Side-chain requirements of a minibinder against TrmO

A binder to this site on the tRNA (N6-threonylcarbamoyladenosine(37)-N6)-methyltransferase TrmO from Eubacteriales faced a mixed chemical problem. The target's strands presented aromatic and aliphatic side chains among arginines, while a neighbouring helix and loop carried a cluster of glutamates. Nonpolar surface had to be covered without depriving the nearby charges of either water or a partner.

Target sequence: MEELRLHPVGHIRREGERVFVEILPAYRPALKGIEEYEYLHLLWWFDQSQDPHSRERLLVKTPHANAPERLGVFATRTPHRPNPIALDVVKVYWVNHGQGLLRIDQSDAWDGTPVLDIKPYVPGCDRVEGAGTPAWHQGWAQSRAEKTK

Starting sequence of the 93-residue minibinder: MKLDEYADKLLELFYKEYDDPDEALMQFNNIVDDLKEKYDDAELASFFESVRNSFKRLVKFRLEKGNNVELTKLAEEVIKQFDKVIEEFKKEQ

In silico complex, binder last:
Amino acid sequence: MEELRLHPVGHIRREGERVFVEILPAYRPALKGIEEYEYLHLLWWFDQSQDPHSRERLLVKTPHANAPERLGVFATRTPHRPNPIALDVVKVYWVNHGQGLLRIDQSDAWDGTPVLDIKPYVPGCDRVEGAGTPAWHQGWAQSRAEKTK
Amino acid sequence: MKLDEYADKLLELFYKEYDDPDEALMQFNNIVDDLKEKYDDAELASFFESVRNSFKRLVKFRLEKGNNVELTKLAEEVIKQFDKVIEEFKKEQ
């Protein structure tokens, strides 16, 4: 199987509690029309977990009392996985096309974290009402919490 | 303060609850005055158009989730204030 190449299109920028996606100049035209969407999928790279030891991980210990002791990494969102890609759903407050800035509500990513791709959140494609989850998820939130900003 | 910080401040003015609606307008006008000391009228006209469009976008999404007469009235008043300021900056060009 051929090696796949990825390259960042931008990075996370943090200024205090304010969080942005900053898009590299070459890719800023790809932002055309993005402001018509309230939410986006943000794919970013766990650059703190890209060492070979982390990327060879296939099983992880779970921190939850009611969960199995170990799970396959694909059954989790652990950073320690063959391809340390993160997936966020983010709300966009505003877009500055000239500077390539998207002001977003929140992200777990650190300042400077590489962003790989952005896709619109489209309810007809992305929302699965009543989706089943493991029993040990009982009590977990059923929708993303909205930040007031 | 940078323009993107002013944009956040302007948008936040109209998401927060105020005991007195005139307080939000006073803070809006203070921001306008501060910006006039730092930027020319052409830059400010473009900036306020961008922020007004962002505000309209956010209001549109909120109204799609449920009709709110008070939000609609507030949005109309805020948009009028943006339009007034934009026109003032455009006249100086």
């Amino acid at each position: 199987m051929e090696e796949l190449r990825l390259h960042p299109v931008g990075h996370i920028r943090r200024e205090g509690e304010r969080v942005f996606v900053e898009i590299l100049p070459a890719y800023r035209p790809a932002l055309k029309g993005i402001e018509e969407y309230e939410y986006l999928h943000l794919l970013w790279w766990f650059d703190q977990s890209q060492d070979p030891h982390s990327r060879e991980r296939l099983l992880v210990k779970t921190p939850h009392a009611n969960a199995p002791e170990r799970l396959g990494v694909f059954a989790t969102r652990t950073p320690h996985r063959p391809n340390p890609i993160a997936l966020d759903v983010v709300k966009v407050y505003w877009v500055n096309h000239g500077q390539g800035l998207l002001r977003i509500d929140q992200s777990d990513a650190w300042d400077g974290t590489p962003v790989l791709d952005i896709k619109p959140y489209v309810p007809g494609c992305d929302r699965v009402e009543g989706a089943g989850t493991p029993a040990w998820h009982q009590g977990w939130a059923q929708s993303r919490a909205e930040k007031t900003k | 303060m940078k323009l993107d910080e002013y944009a956040d401040k302007l948008l936040e003015l109209f998401y927060k609850e105020y005991d007195d609606p005139d307080e939000a307008l006073m803070q809006f006008n203070n921001i306008v005055d501060d910006l006039k000391e730092k930027y020319d009228d052409a830059e400010l006209a473009s900036f306020f158009e961008s922020v007004r469009n962002s505000f309209k976008r956010l209001v549109k999404f909120r109204l799609e989730k449920g009709n709110n007469v008070e939000l609609t009235k507030l949005a109309e008043e805020v948009i009028k204030q943006f339009d007034k300021v934009i026109e003032e900056f455009k006249k100086e060009q």

Every structure, and every verdict on whether a substitution strengthened, weakened or preserved binding, came from computation rather than measurement. In the starting design, D4, D8 and L11 of the binder's helix 1 contacted target W94, and both aspartates formed salt bridges with target arginines. On helix 3, binder R57, F61 and K65 faced the target segment from E35 to E38. Each trial was made from, and compared with, the best design so far, termed the template.

1. V51->M, in helix 3, was predicted to strengthen binding greatly. Valine had made no stable contact with the target, whereas methionine lay against target W94 and N96. The binder also shifted, bringing its D4, A7 and L11 against target F20, W94 and Y93, respectively, while its R57 lost hydrogen bonds to the backbone of target E35 and Y37. The longer, flexible side chain probably spanned a gap that valine could not. This variant became the template.

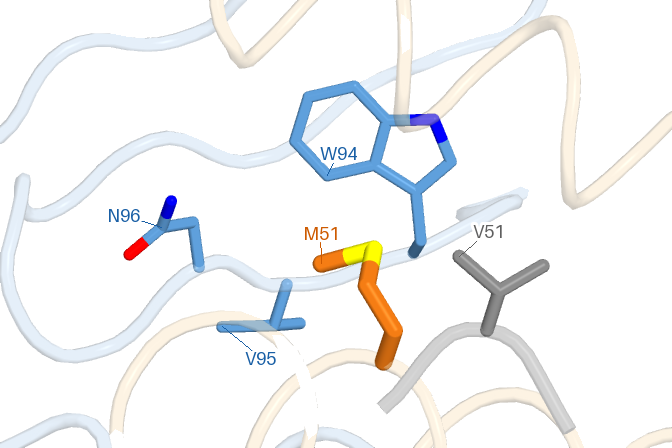
V51->M beside target W94, V95 and N96, with the old side chain in gray, the new one in orange and target residues in blue. Here and below, any dashes link polar atoms that lie close in one sampled model; the text goes by what most predictions agree on, which may be fewer bonds.

2. Together, E5->Q, D8->T, L11->F and R57->Q were predicted to weaken binding severely, and the template was kept. The variant could not be placed reliably on the target, so only the former contacts offered clues. Binder D8 had formed salt bridges with target R18 and R103 and a hydrogen bond with W94. Neutral threonine could not preserve that charge pairing, although the other substitutions may also have contributed.

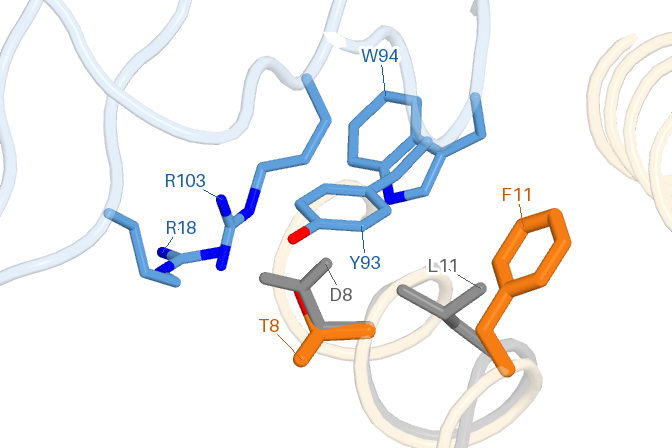
D8->T and L11->F, superimposed on the template's pose, with target R18, Y93, W94 and R103.

3. The set A7->R, Y15->I, M51->I and F55->Y weakened predicted binding and was not retained. Arginine at position 7 still touched target W94, but I51 and Y55 no longer did. The pose shifted, and binder D4 lost its salt bridge with target R13 and its packing against F20. Isoleucine, branched near the backbone like valine, may have lacked methionine's reach.

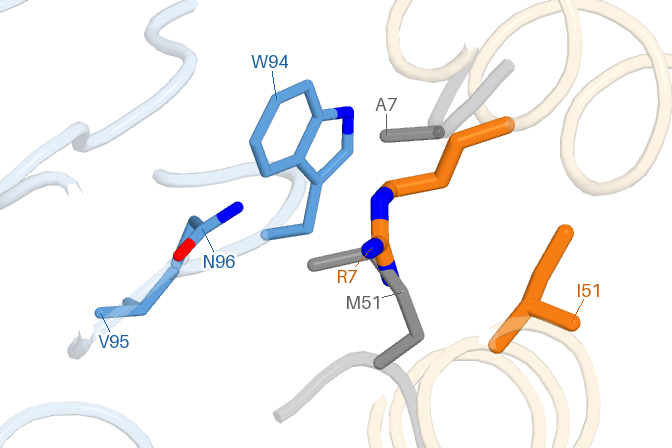
A7->R and M51->I near target W94, V95 and N96.

4. On its own, D4->L in helix 1 was predicted to weaken binding sharply. Aspartate had formed salt bridges with target R13 and R18, as well as a hydrogen bond from its backbone to R18. Leucine rested against target F20, W94 and L101 but made none of those polar contacts, and binder K2 lost its salt bridge with target E15. Hydrophobic packing apparently could not replace charge pairing at this arginine-lined edge, and D4 stayed.

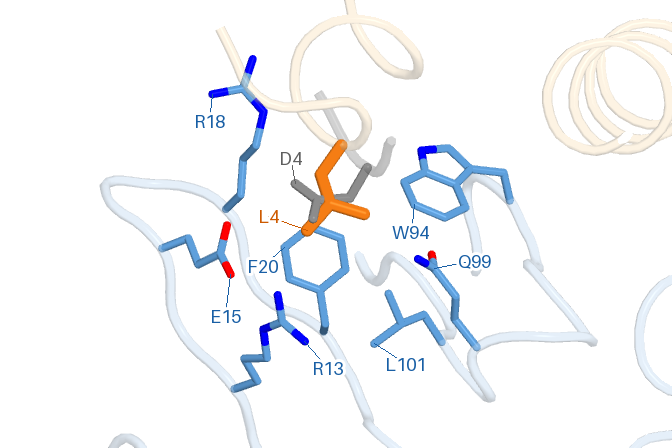
D4->L among target R13, E15, R18, F20, W94 and L101.

5. Combining E5->L, Y15->H, R57->M and F61->Y left predicted binding essentially unchanged, so the template stood. Binder M57 kept contact with target E36 but lacked arginine's salt bridge. Meanwhile, binder Y61 hydrogen-bonded to the backbone of that glutamate, and L5 leaned on target R18. Either gains offset losses, or these contacts mattered little.

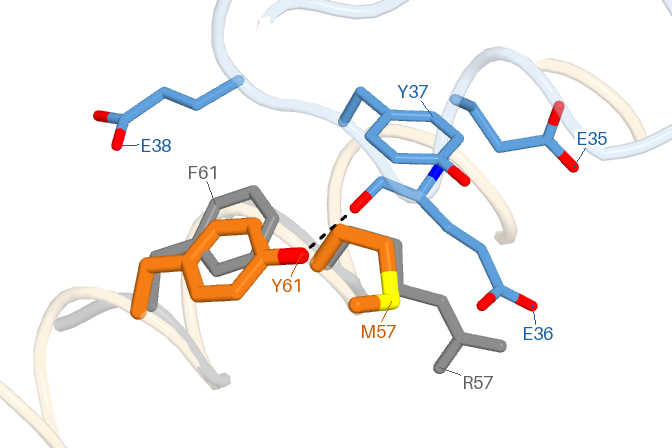
F61->Y and R57->M facing target E35, E36, Y37 and E38.

6. Much weaker binding was predicted for A7->Y, L11->V, F47->Q and M51->F, which were discarded. Binder Y7 and F51 both met target W94, but the shorter V11 no longer reached it, and F51 lacked methionine's contact with target N96. New hydrogen bonds, including one from binder Q47 to target N96, did not compensate. Rigid rings may have disturbed the fit around the tryptophan, though no single cause was isolated.

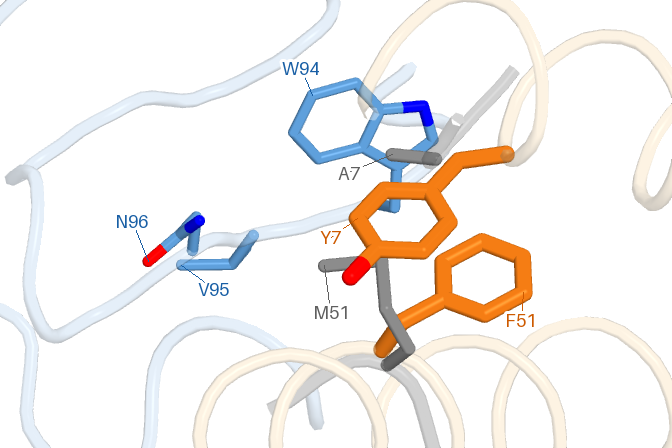
M51->F and A7->Y beside target W94, V95 and N96.

7. The helix 3 pair S50->D and R57->A was predicted to strengthen binding, giving a new template. Aspartate preserved serine's contact with target N96 and its hydrogen bond to the backbone of H97, and added packing against that histidine. Alanine gave up the salt bridge with target E36 and only grazed E35. The bridge thus seemed dispensable, perhaps because an exposed ion pair returns little for the cost of immobilizing an arginine.

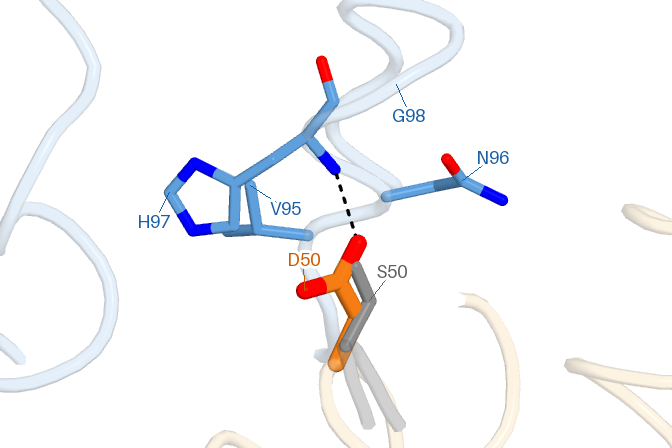
S50->D next to target V95, N96, H97 and G98.

8. With D4->W, D8->Q, D50->H and S54->Y, binding was predicted to weaken drastically, and none was carried forward. No dependable model of the complex emerged. The helix 1 substitutions removed the carboxylates that had paired with target R13, R18 and R103. In addition, binder S54 had sat against target W94 while hydrogen-bonding to the backbone of V95, a niche probably too tight for tyrosine.

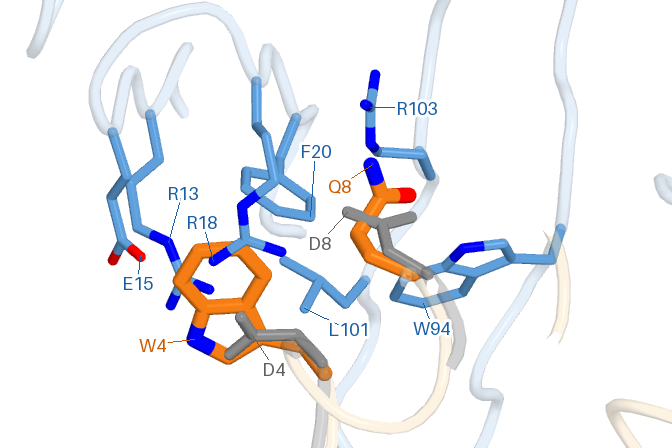
D4->W and D8->Q, overlaid on the template's pose, with target R13, R18, F20, W94 and R103.

9. The single substitution A7->T was predicted to weaken binding greatly, so alanine remained. Both side chains contacted target W94, but in the variant binder F55 lost touch with that ring, while binder E5 gained a salt bridge with target R18. These changes did not readily explain so large an effect. Threonine may have crowded the tryptophan, and it is also less suited to a helix than alanine.

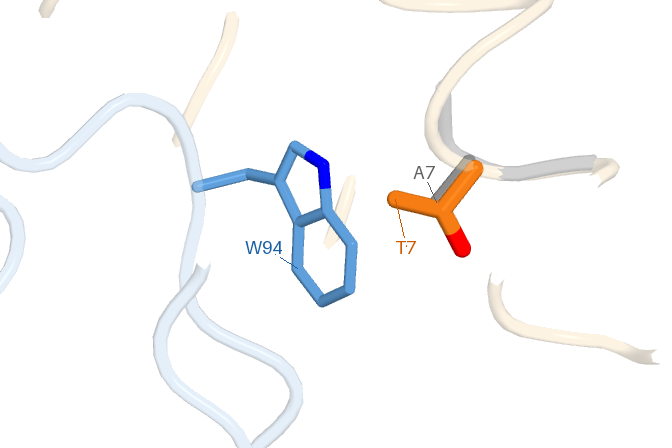
A7->T against target W94.

10. A7->V with Y15->L brought a large predicted weakening, and the template was unchanged. Valine still met target W94, but binder F55 lost that contact and M51 lost target N96. Leucine lacked the faint contacts of binder Y15 with target K91 and Y93. Since valine resembles threonine in shape but has no hydroxyl, bulk or branching at position 7 seemed a likelier problem than polarity, although position 15 could have shared the blame.

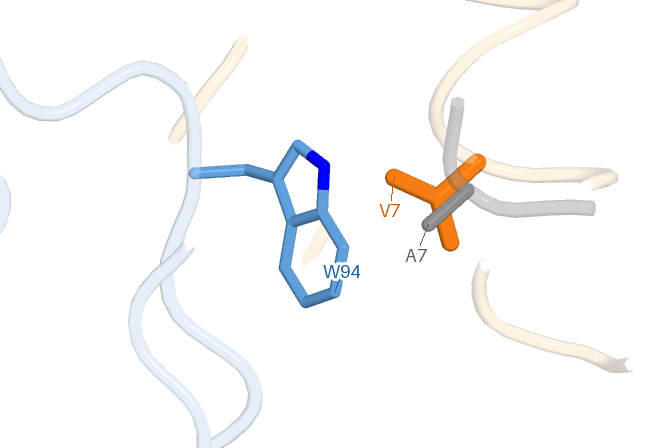
A7->V against target W94.

11. E12->D, in helix 1, made no appreciable difference to predicted binding and was not adopted. Neither side chain engaged the target consistently. Shortening the residue while conserving its charge presumably left the interface undisturbed.

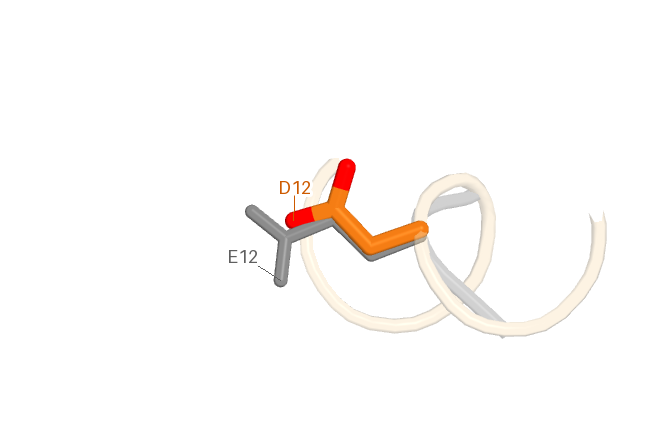
E12->D, with no target residue near enough to be drawn.

12. Introducing L3->Q, D50->L, S54->L and F61->N was predicted to weaken binding profoundly. The variant had no trustworthy placement and was set aside. Binder D50 and S54 had hydrogen-bonded to the target backbone at H97 and V95, respectively, which leucine side chains cannot do. Asparagine also removed the aromatic ring that had covered target Y37 and E38. Any of these losses might have unseated helix 3.

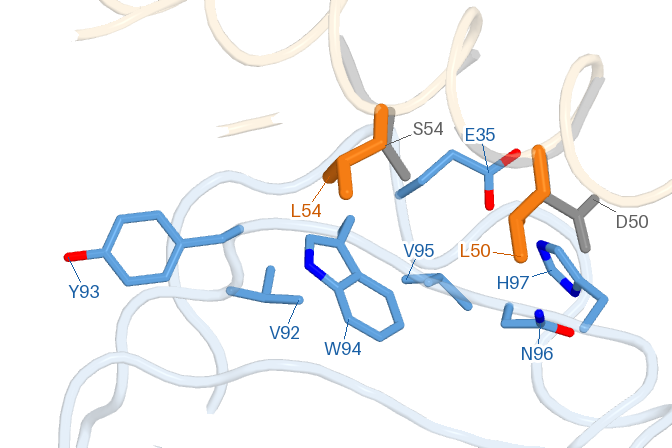
D50->L and S54->L, superimposed on the template's pose, with target E35 and V92 through H97.

13. The reversion D50->S was predicted to leave binding much as it was, and the template kept D50. Serine maintained the hydrogen bond to the backbone of target H97, though not the packing against that residue, and binder N53 regained contact with target E35. Either small polar residue therefore appeared adequate, which suggested that the gain in trial 7 owed more to R57->A.

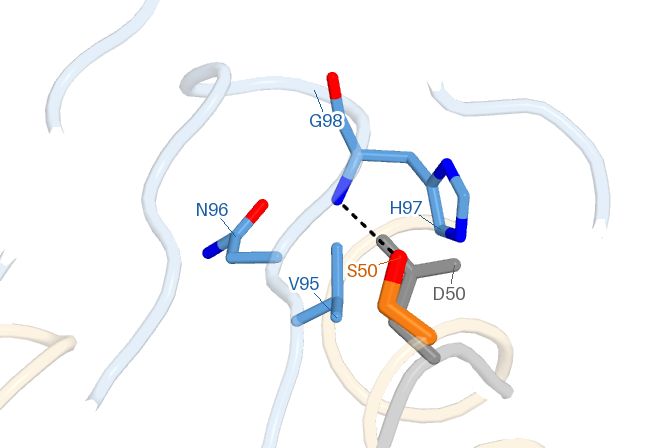
D50->S next to target V95, N96, H97 and G98.

14. Stronger binding was predicted for L11->I, E12->D, K60->R and T72->K, all of which entered the template. Binder R60 formed a salt bridge with target E36 and a hydrogen bond to its backbone, where lysine had made only glancing contact. Binder D12 now paired with target K149, and Y15 settled against target Y93 and K149. Binder I11 kept target W94 but lost Y93, while K72, in helix 4, made no lasting contact. The new polar interactions plausibly helped, but credit could not be assigned, and E12->D alone had been neutral. Binder F55 lost target W94 here too, so that loss was unlikely to account fully for trials 9 and 10.

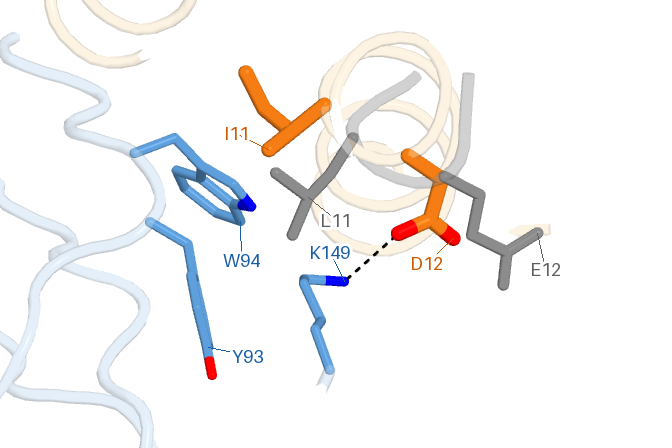
L11->I and E12->D near target Y93, W94 and K149.

15. K2->P, L3->Y, Y15->N and F47->L jointly weakened predicted binding by a wide margin and were rejected. Proline abolished the salt bridge with target E15, and asparagine lost tyrosine's packing against target Y93 and K149. Binder M1 gained contacts with target R13, F20 and L101, and Y3 rested on target Q99, but binder M51 lost target N96. The new packing at the amino terminus seemingly could not make up for these losses.

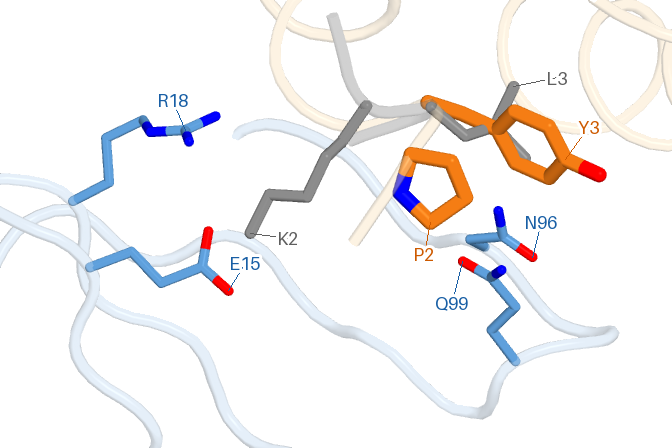
L3->Y and K2->P with target E15, R18, N96 and Q99.

16. Pairing D8->Q with M51->F was predicted to weaken binding greatly, leaving the template in place. Glutamine offered a hydrogen bond to target R103 in place of aspartate's salt bridges with R18 and R103 and its hydrogen bond to W94. As in trial 6, phenylalanine touched target W94 but not N96. Binder D12 also lost target K149. Both the missing charge and the rigid ring were plausible causes.

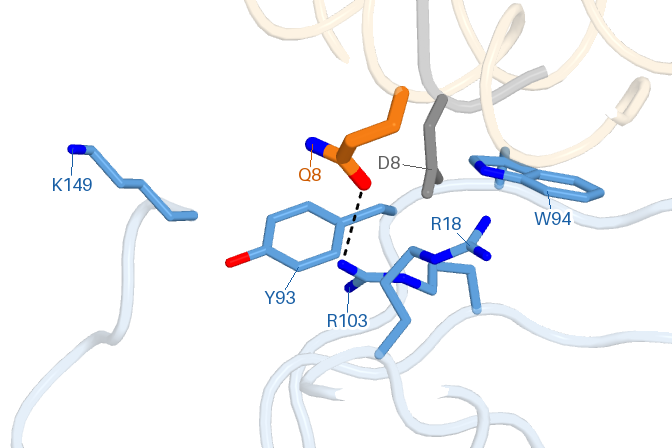
D8->Q among target R18, Y93, W94, R103 and K149.

17. For D4->E, E5->S, A7->S and D50->K, the prediction was far weaker binding, and the template was retained. The variant's position on the target was too uncertain for new contacts to be assigned. Glutamate conserved the charge at position 4, but its extra length may have spoiled the fit with target R13 and R18. Lysine at position 50 or serine at position 7 could equally have disrupted the contacts with target H97 or W94, respectively.

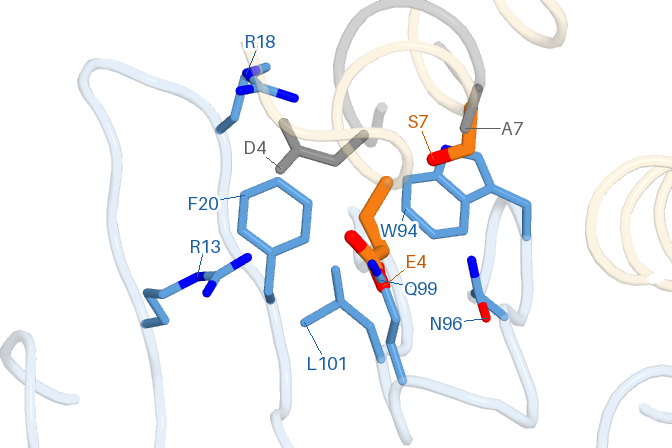
D4->E and A7->S, overlaid on the template's pose, with target R13, R18, F20 and W94.

The best design overall was that of trial 14, which carried L11->I, E12->D, S50->D, V51->M, R57->A, K60->R and T72->K. Its interface was modelled with confidence, and it was predicted to bind far more strongly than the starting design.

Final sequence: MKLDEYADKLIDLFYKEYDDPDEALMQFNNIVDDLKEKYDDAELASFFEDMRNSFKALVRFRLEKGNNVELKKLAEEVIKQFDKVIEEFKKEQ

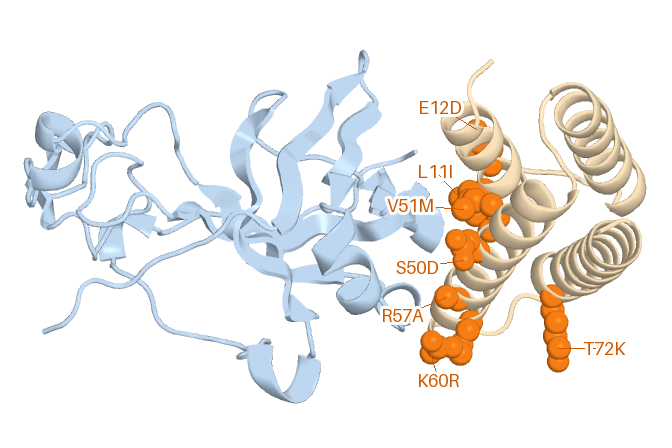
The final complex, with the target in pale blue, the binder in pale orange and side chains that differ from the start as orange spheres.

Taken together, the predictions favored a binder that enclosed target W94 closely and paired the charges around it. The enclosure used a flexible methionine at binder position 51, a small alanine at 7 and leucine or isoleucine at 11. Aspartates at binder positions 4 and 8 engaged target R13, R18 and R103, while small polar residues at 50 and 54 hydrogen-bonded to the target backbone. At the margins, binder R60, F61 and K65 met the target's E36 to E38 segment, binder K2 paired with target E15, and binder D12 and Y15 met target K149. Alanine sufficed at position 57.

Single substitutions gave the firmest guidance on what to avoid in the binder: leucine in place of the charge at 4, threonine at 7 and the short valine at 51. Combined substitutions argued, less directly, against other large residues at 7, neutral residues at 8, isoleucine or phenylalanine at 51, and bulky side chains at 50 and 54.